The target is GTPase activating protein homolog 4 (mgp4) from Dictyostelium discoideum.

Target sequence: IPIEEIMFKQKSKFPNLDIPYILVLLVNLIKKLDNGMGMKTEGIFRIPGHTSEVNALKKLINEQGEYQFPPDLYSIHPIASLLKLWLREMPQPLIPNYVYDKSLECQSIEEFIVFFKFLPASNQKIITYLAGFLNELVQPDNVVTSKMNLDNVAMVFAPSFLRCDSQDMILANVDREKTLVKLIIEGYLKLS

Starting nanobody, numbered sequentially along the chain: EVQLVESGGGLVQPGGSLRLSCAASGFRFSSYAMGWFRQAPGQEREFVAFITWDSGETDYSDSAKGRFTISRDNAKNTVYLQMNSLKPEDTGVYFCAASRDYWTEGDFYDYWGQGTQVTVSS

Folding the sequences together gives this model.
């Protein structure tokens, strides 16, 4: 479902929320569960949640909307997997294909911002929100336990931010996509 | 050029075993998650198993869990699917696929092999 349609449908229930509710729900669950230690979970975003649990969560959220998860939901990995999956399933990537090549030329966050400011407002807000979350995730006090540093997180999130449409360029662009996502995470304060 | 070449398929009786192999070339194998998918005639392709980059974590479809084992040998650029206790319902073409992340949705995989036929019949 396109971002614009999601925002239209949620407006009656969340009139002041300017990003998709599911994104806020999943990020808040990661931060809140395991007694507030979710971002310190070893291998977060690298270790897959069990497929049956990811599918069950997806179904629950799609059918119920804003339902609170039971207090005894203890595993972070299905929630982390679902966040990546939700982003990957969007009809268009967060960084739209029409700026893909130009984005990969960026060597600094300032160069990225030149294109970023002309993206749809929803894309800008979602990218800024995620970049802030990922910046917090990769802080040293989380990484010492999670073992997921900036390089690791950028690598696993690159497919959630970008999609290469040229099959012969996929390999050539792997490290470039990672580098761009690292720039976005490190420079997120400048996006707002 | 990326190539994924499956082998090891064949005809087997119910309860039997097969080991599928997928030889990969043309990319940095150790940086890719690998998956196995299967397709019966007239059916959509369905997820069987995936394995993360460094022979770390795996998961399986409900129908494969407990019977199939995915593994990888990064030195040989090869991913395997050991299939035990085979049933007629396991019949189909088995494909290996490569992606930068683990997914159960086949449309998210970047590279695909040609497939190998597995037939389970009495």

Every structure and binding change described here is a computational prediction rather than an experimental observation.

Problem 1. What happens when the binder takes D to F at position 101, in CDR3?

Solution. Predicted binding is greatly reduced. Binder D101 forms a salt bridge with target K84, which an uncharged phenyl ring cannot replace. The variant has no reliable modelled placement, so its contacts are unknown, but the result suggests that this charge pair helps anchor the loop. The starting design remains the parent sequence.

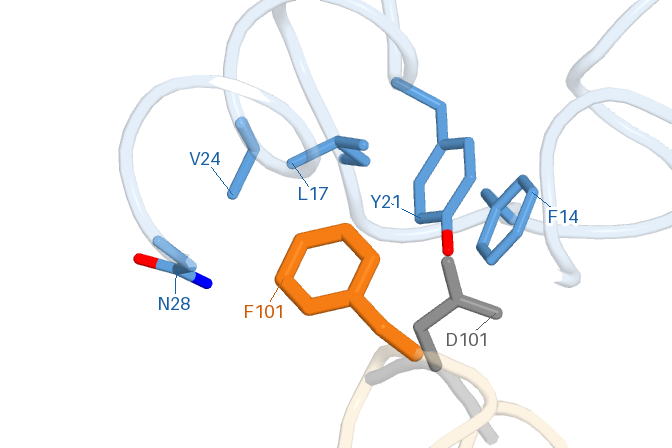
D to F at position 101, with the old binder laid onto the new pose near target Y21, V24 and N28 (old side chain gray, new one orange, target residues blue). Here and below, any dashes link polar atoms that lie close in one sampled model; the text follows the consensus of the predictions, so the two can differ.

Problem 2. How does the binder fare with S to D at position 31, R to M at position 100 and W to Y at position 103?

Solution. It underperforms in silico and is set aside. In CDR3, R100 lies against target P159 and V174 and pairs with target E177; neutral methionine keeps only the V174 contact. Binder W103 touches target K84, L85 and R88, whereas the smaller tyrosine engages just R88, adding a hydrogen bond to it. Position 31, in CDR1, has no stable contact either way. Binder Y102 also loses target I47 and its hydrogen bond to K84, and binder Y111 loses target L171. The missing salt bridge is a plausible cause, though it is not isolated.

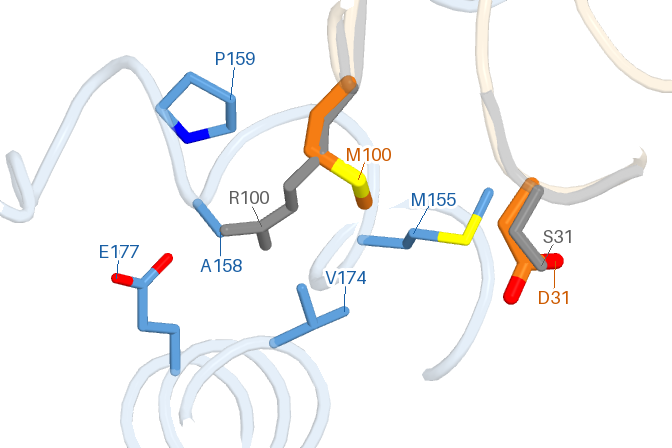
R to M at position 100 and S to D at position 31, with target P159, V174 and E177.

Problem 3. What follows from E to W at position 57, in CDR2?

Solution. The variant is far inferior by the score, and the parent sequence stays. Binder E57 rests against target loop residues I47 and P48. With tryptophan, the complex cannot be modelled with confidence, perhaps because the rigid indole does not fit where a flexible glutamate does.

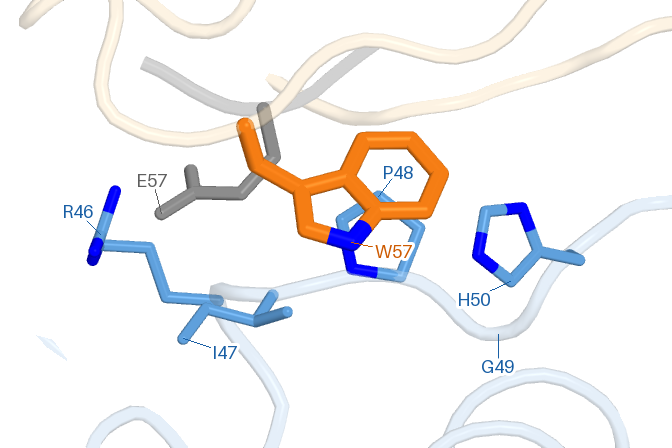
E to W at position 57, beside the target loop from R46 to H50.

Problem 4. What does R to T at position 28, in CDR1, do?

Solution. Predicted binding is improved, and T28 enters the parent sequence. A long, positive side chain gives way to a short, neutral one, but neither holds a steady contact with the target here, so the contacts do not explain the gain.

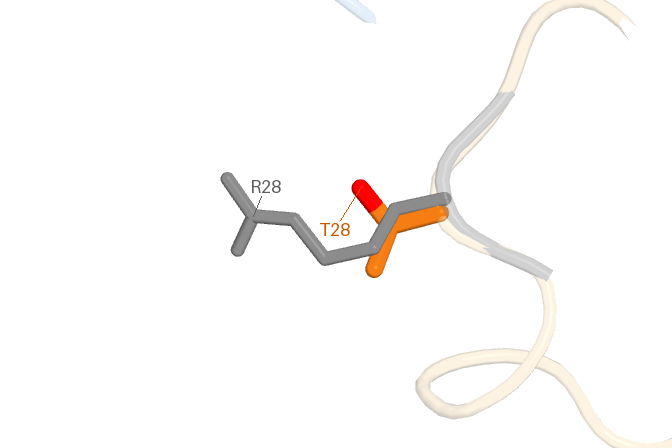
R to T at position 28, with no target residue near enough to draw.

Problem 5. What is the effect of S to D at position 31, F to W at position 50 and W to Y at position 103?

Solution. This combination underperforms the parent sequence in silico and is dropped. In CDR2, W50 preserves the contact that F50 makes with target P48 and adds a hydrogen bond to target T51. Binder Y103 keeps target R88 but gives up K84 and L85, while position 31 stays unengaged. An extra hydrogen bond is evidently no guarantee of a gain, and the larger ring at 50 may fit less comfortably.

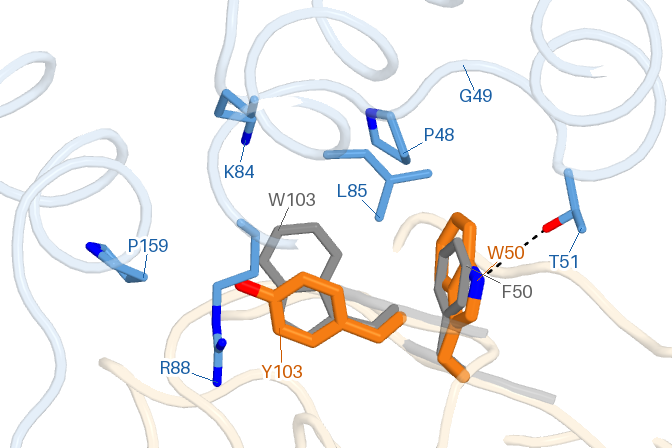
W to Y at position 103 and F to W at position 50, with target P48, T51, K84, L85 and R88.

Problem 6. How do S to D at position 31, Y to F at position 32 and W to Y at position 103 compare with the parent sequence?

Solution. Predicted binding is essentially unchanged, so the parent sequence is kept. In CDR1, F32 leans on target L171 as Y32 does, suggesting that the hydroxyl is dispensable. Binder Y103 again touches only target R88, and D31 finds no lasting partner. Since the previous round shares those two substitutions, its loss more likely comes from W50, although F32 could be compensating here.

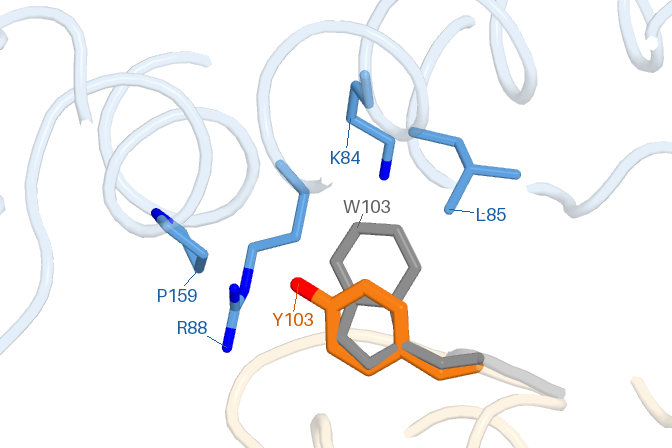
W to Y at position 103, with target K84, L85, R88 and P159.

Problem 7. What results from W to G at position 53, D to H at position 59, Y to D at position 102 and W to F at position 103?

Solution. Predicted binding is sharply reduced, and none of the substitutions is kept. In the parent sequence, W53 covers target R46 and V156, and D59 hydrogen-bonds to target T51, including its backbone. Binder Y102 sits against target I47 and P48 while hydrogen-bonding to S81 and K84, and binder W103 spans target K84, L85 and R88. The variant yields no trustworthy pose. Removing two aromatic rings and changing a hydrogen-bond acceptor probably strips away too much, but no single substitution can be blamed.

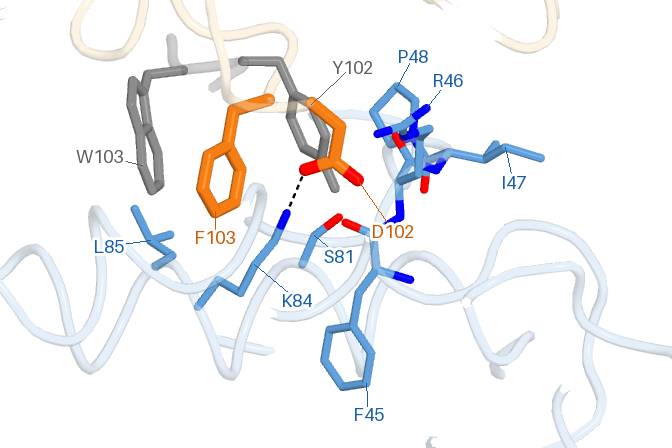
Y to D at position 102 and W to F at position 103, with target I47, P48, S81, K84 and L85.

Problem 8. What about T to R at position 28, S to D at position 31, K to R at position 65 and W to Y at position 103?

Solution. The variant is superior by the score and becomes the parent sequence. The restored R28 now forms a salt bridge with target D175, which it does not do in the starting design. Position 31 and framework position 65 lack steady contacts before and after. Binder Y103 retains only target R88, and binder Y111 loses target Q167. The new charge pair may contribute, but given round 4, any benefit of arginine seems to depend on the surrounding sequence.

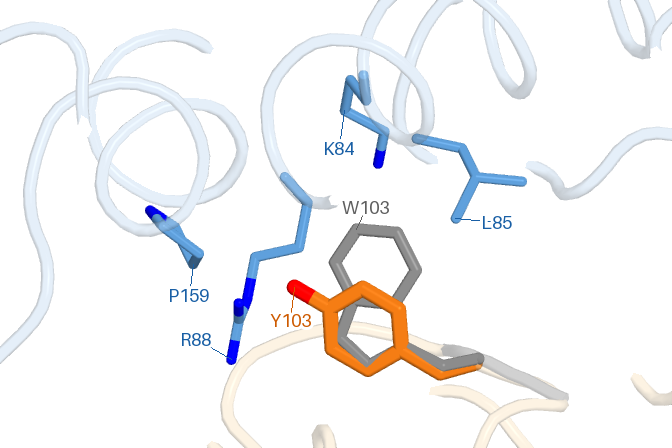
W to Y at position 103, shown near target K84, L85 and R88.

Problem 9. How does the design respond to R to T at position 28, S to Y at position 55 and R to K at position 65?

Solution. It is inferior by the score, leaving the parent sequence in place. Binder T28 forfeits the salt bridge to target D175. In CDR2, S55 hydrogen-bonds to target R46, whereas tyrosine simply rests against it. Position 65 remains without a contact. Either lost polar interaction could account for the decline.

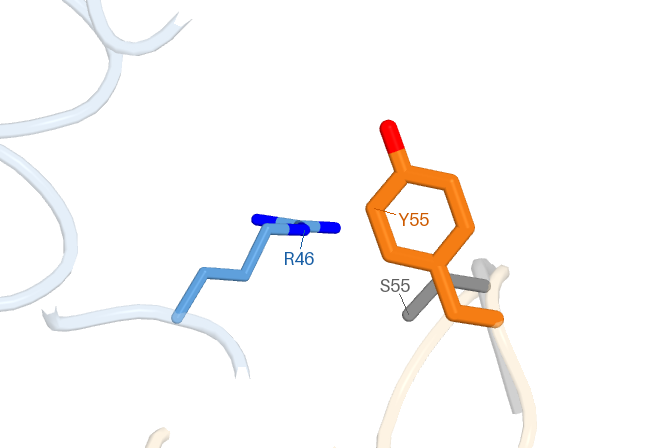
S to Y at position 55, next to target R46.

Problem 10. What comes of Y to W at position 32 together with R to K at position 65?

Solution. The pair outperforms the parent sequence in silico, and both substitutions are carried forward. Binder W32 meets target L171, as tyrosine does, and binder Y102 gains packing against target S81. Neither residue at 65 engages the target. A broader ring covering the hydrophobic leucine is a reasonable explanation, though W32 is not tested alone.

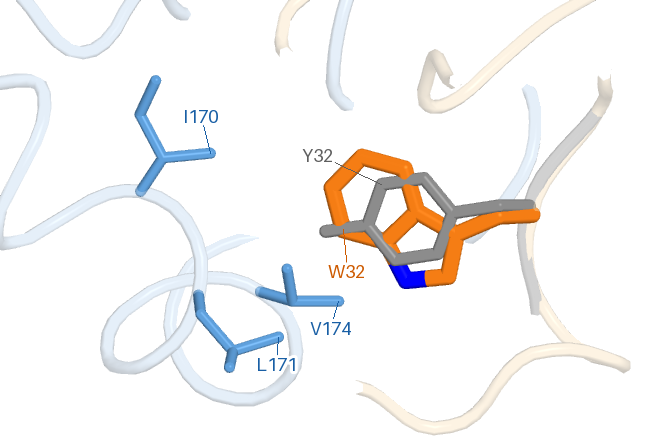
Y to W at position 32, with target I170, L171 and V174.

Problem 11. Where do R to T at position 28, F to Y at position 50 and T to E at position 104 lead?

Solution. Predicted binding is much reduced, and the parent sequence stands. The salt bridge from binder 28 to target D175 disappears. Binder F50 sits against target P48, but Y50 only grazes P48, G49 and T51. In CDR3, E104 keeps threonine's contact with target T51 and adds a hydrogen bond. Further hydrogen bonds link binder Y103 to target R88 and binder Y111 to the target L171 backbone. These apparently fail to offset the losses, and as in round 5, position 50 may dislike anything larger or more polar than phenylalanine.

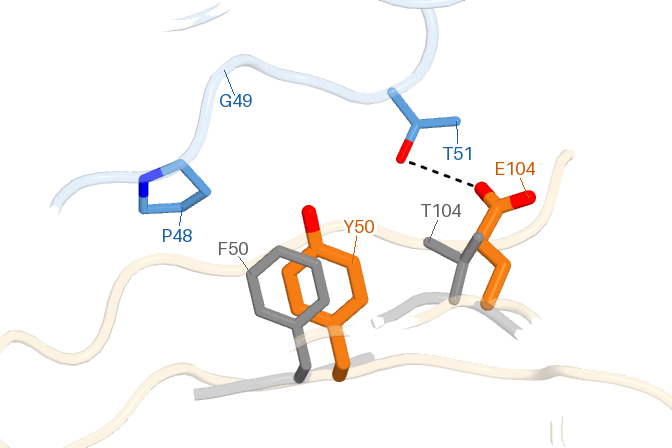
F to Y at position 50 and T to E at position 104, with target P48, G49 and T51.

Problem 12. What happens with R to T at position 28, W to Y at position 32 and E to P at position 105?

Solution. In silico, the variant underperforms by a wide margin and is discarded. Binder T28 again loses target D175, Y32 still touches target L171, and the pose shifts. Neither residue at 105 makes a persistent contact, but proline restricts the backbone and may reshape CDR3. Its effect cannot be separated from the other two.

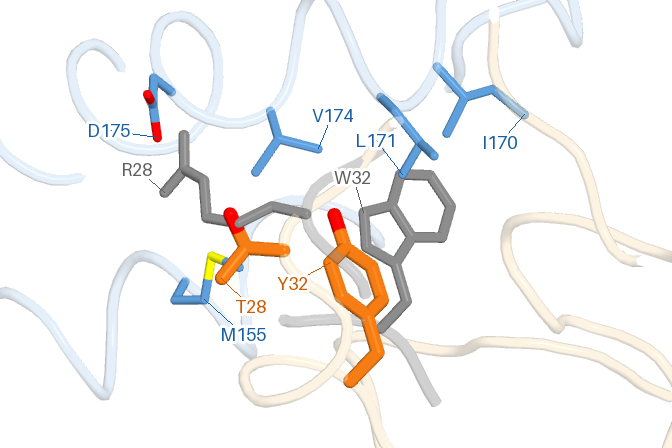
W to Y at position 32 and R to T at position 28, with target L171, V174 and D175.

Problem 13. How does W to Y at position 32 fare alongside S to E at position 55?

Solution. Predicted binding is reduced, so neither is adopted. Both rings at 32 contact target L171, and in this comparison neither residue at 55 holds on to the target. The contacts offer no clear cause, although the result agrees with round 10 in pointing to the larger ring.

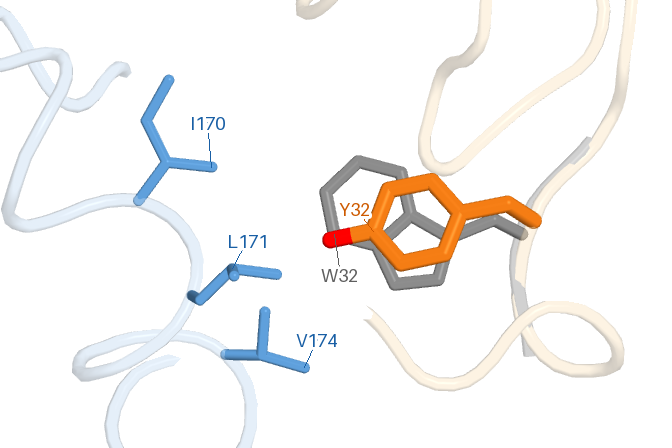
W to Y at position 32, beside target I170, L171 and V174.

Problem 14. What is the outcome of T to M at position 52 with R to M at position 100?

Solution. By the score, the variant is far inferior and is not retained. In CDR2, M52 touches target P48 as threonine does. Binder M100 keeps target V174 but loses the salt bridge to E177. New contacts appear: binder W53 packs against target M155, binder E57 pairs with target R46, and binder Y103 hydrogen-bonds to target R88. Both rounds containing M100 lose ground, which suggests that the positive charge matters, though the bulkier M52 may also cost something.

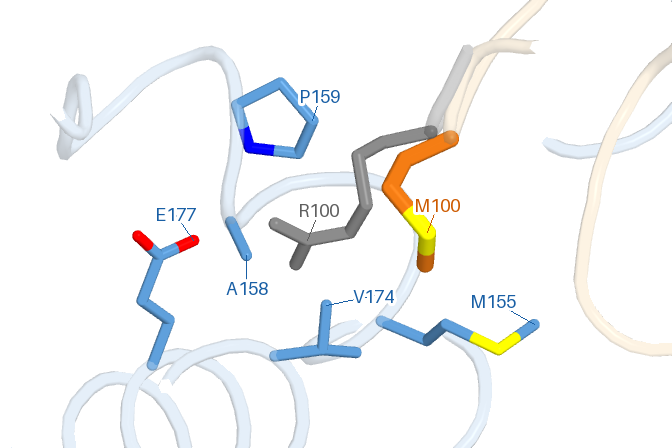
R to M at position 100, with target M155, V174 and E177.

The best design overall comes from round 10, with predicted binding greatly improved over the start. Its net substitutions are S to D at position 31, Y to W at position 32 and W to Y at position 103, and its interface is modelled with confidence.

Final sequence: EVQLVESGGGLVQPGGSLRLSCAASGFRFSDWAMGWFRQAPGQEREFVAFITWDSGETDYSDSAKGRFTISRDNAKNTVYLQMNSLKPEDTGVYFCAASRDYYTEGDFYDYWGQGTQVTVSS

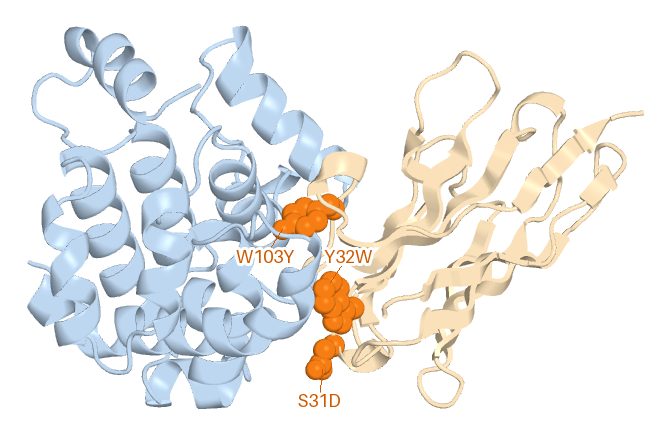
The final complex, with the target pale blue, the binder pale orange and side chains that differ from the start as orange spheres.

The predictions favor a binder that complements this target's charges: D101 for target K84, R100 for target E177 and, in the final context, R28 for target D175. Binder D54 also pairs with target R46, though it is never varied. The hydrophobic patch at target L171 appears to suit aromatic rings, namely binder F27 and preferably tryptophan at 32.

Along the target stretch from R46 to T51, the favored design keeps binder F50, T52, W53, E57, Y102 and T104 for packing and D59 for hydrogen bonding. Binder Y103 and F108 cover target R88, although neither Y103 nor D31 shows a benefit in isolation.

The predictions argue most directly against phenylalanine at 101 and tryptophan at 57. Combined substitutions also caution against neutralizing 100, enlarging 50, removing the rings at 53 and 102, or placing proline at 105. Added hydrogen bonds alone are a poor guide to predicted improvement.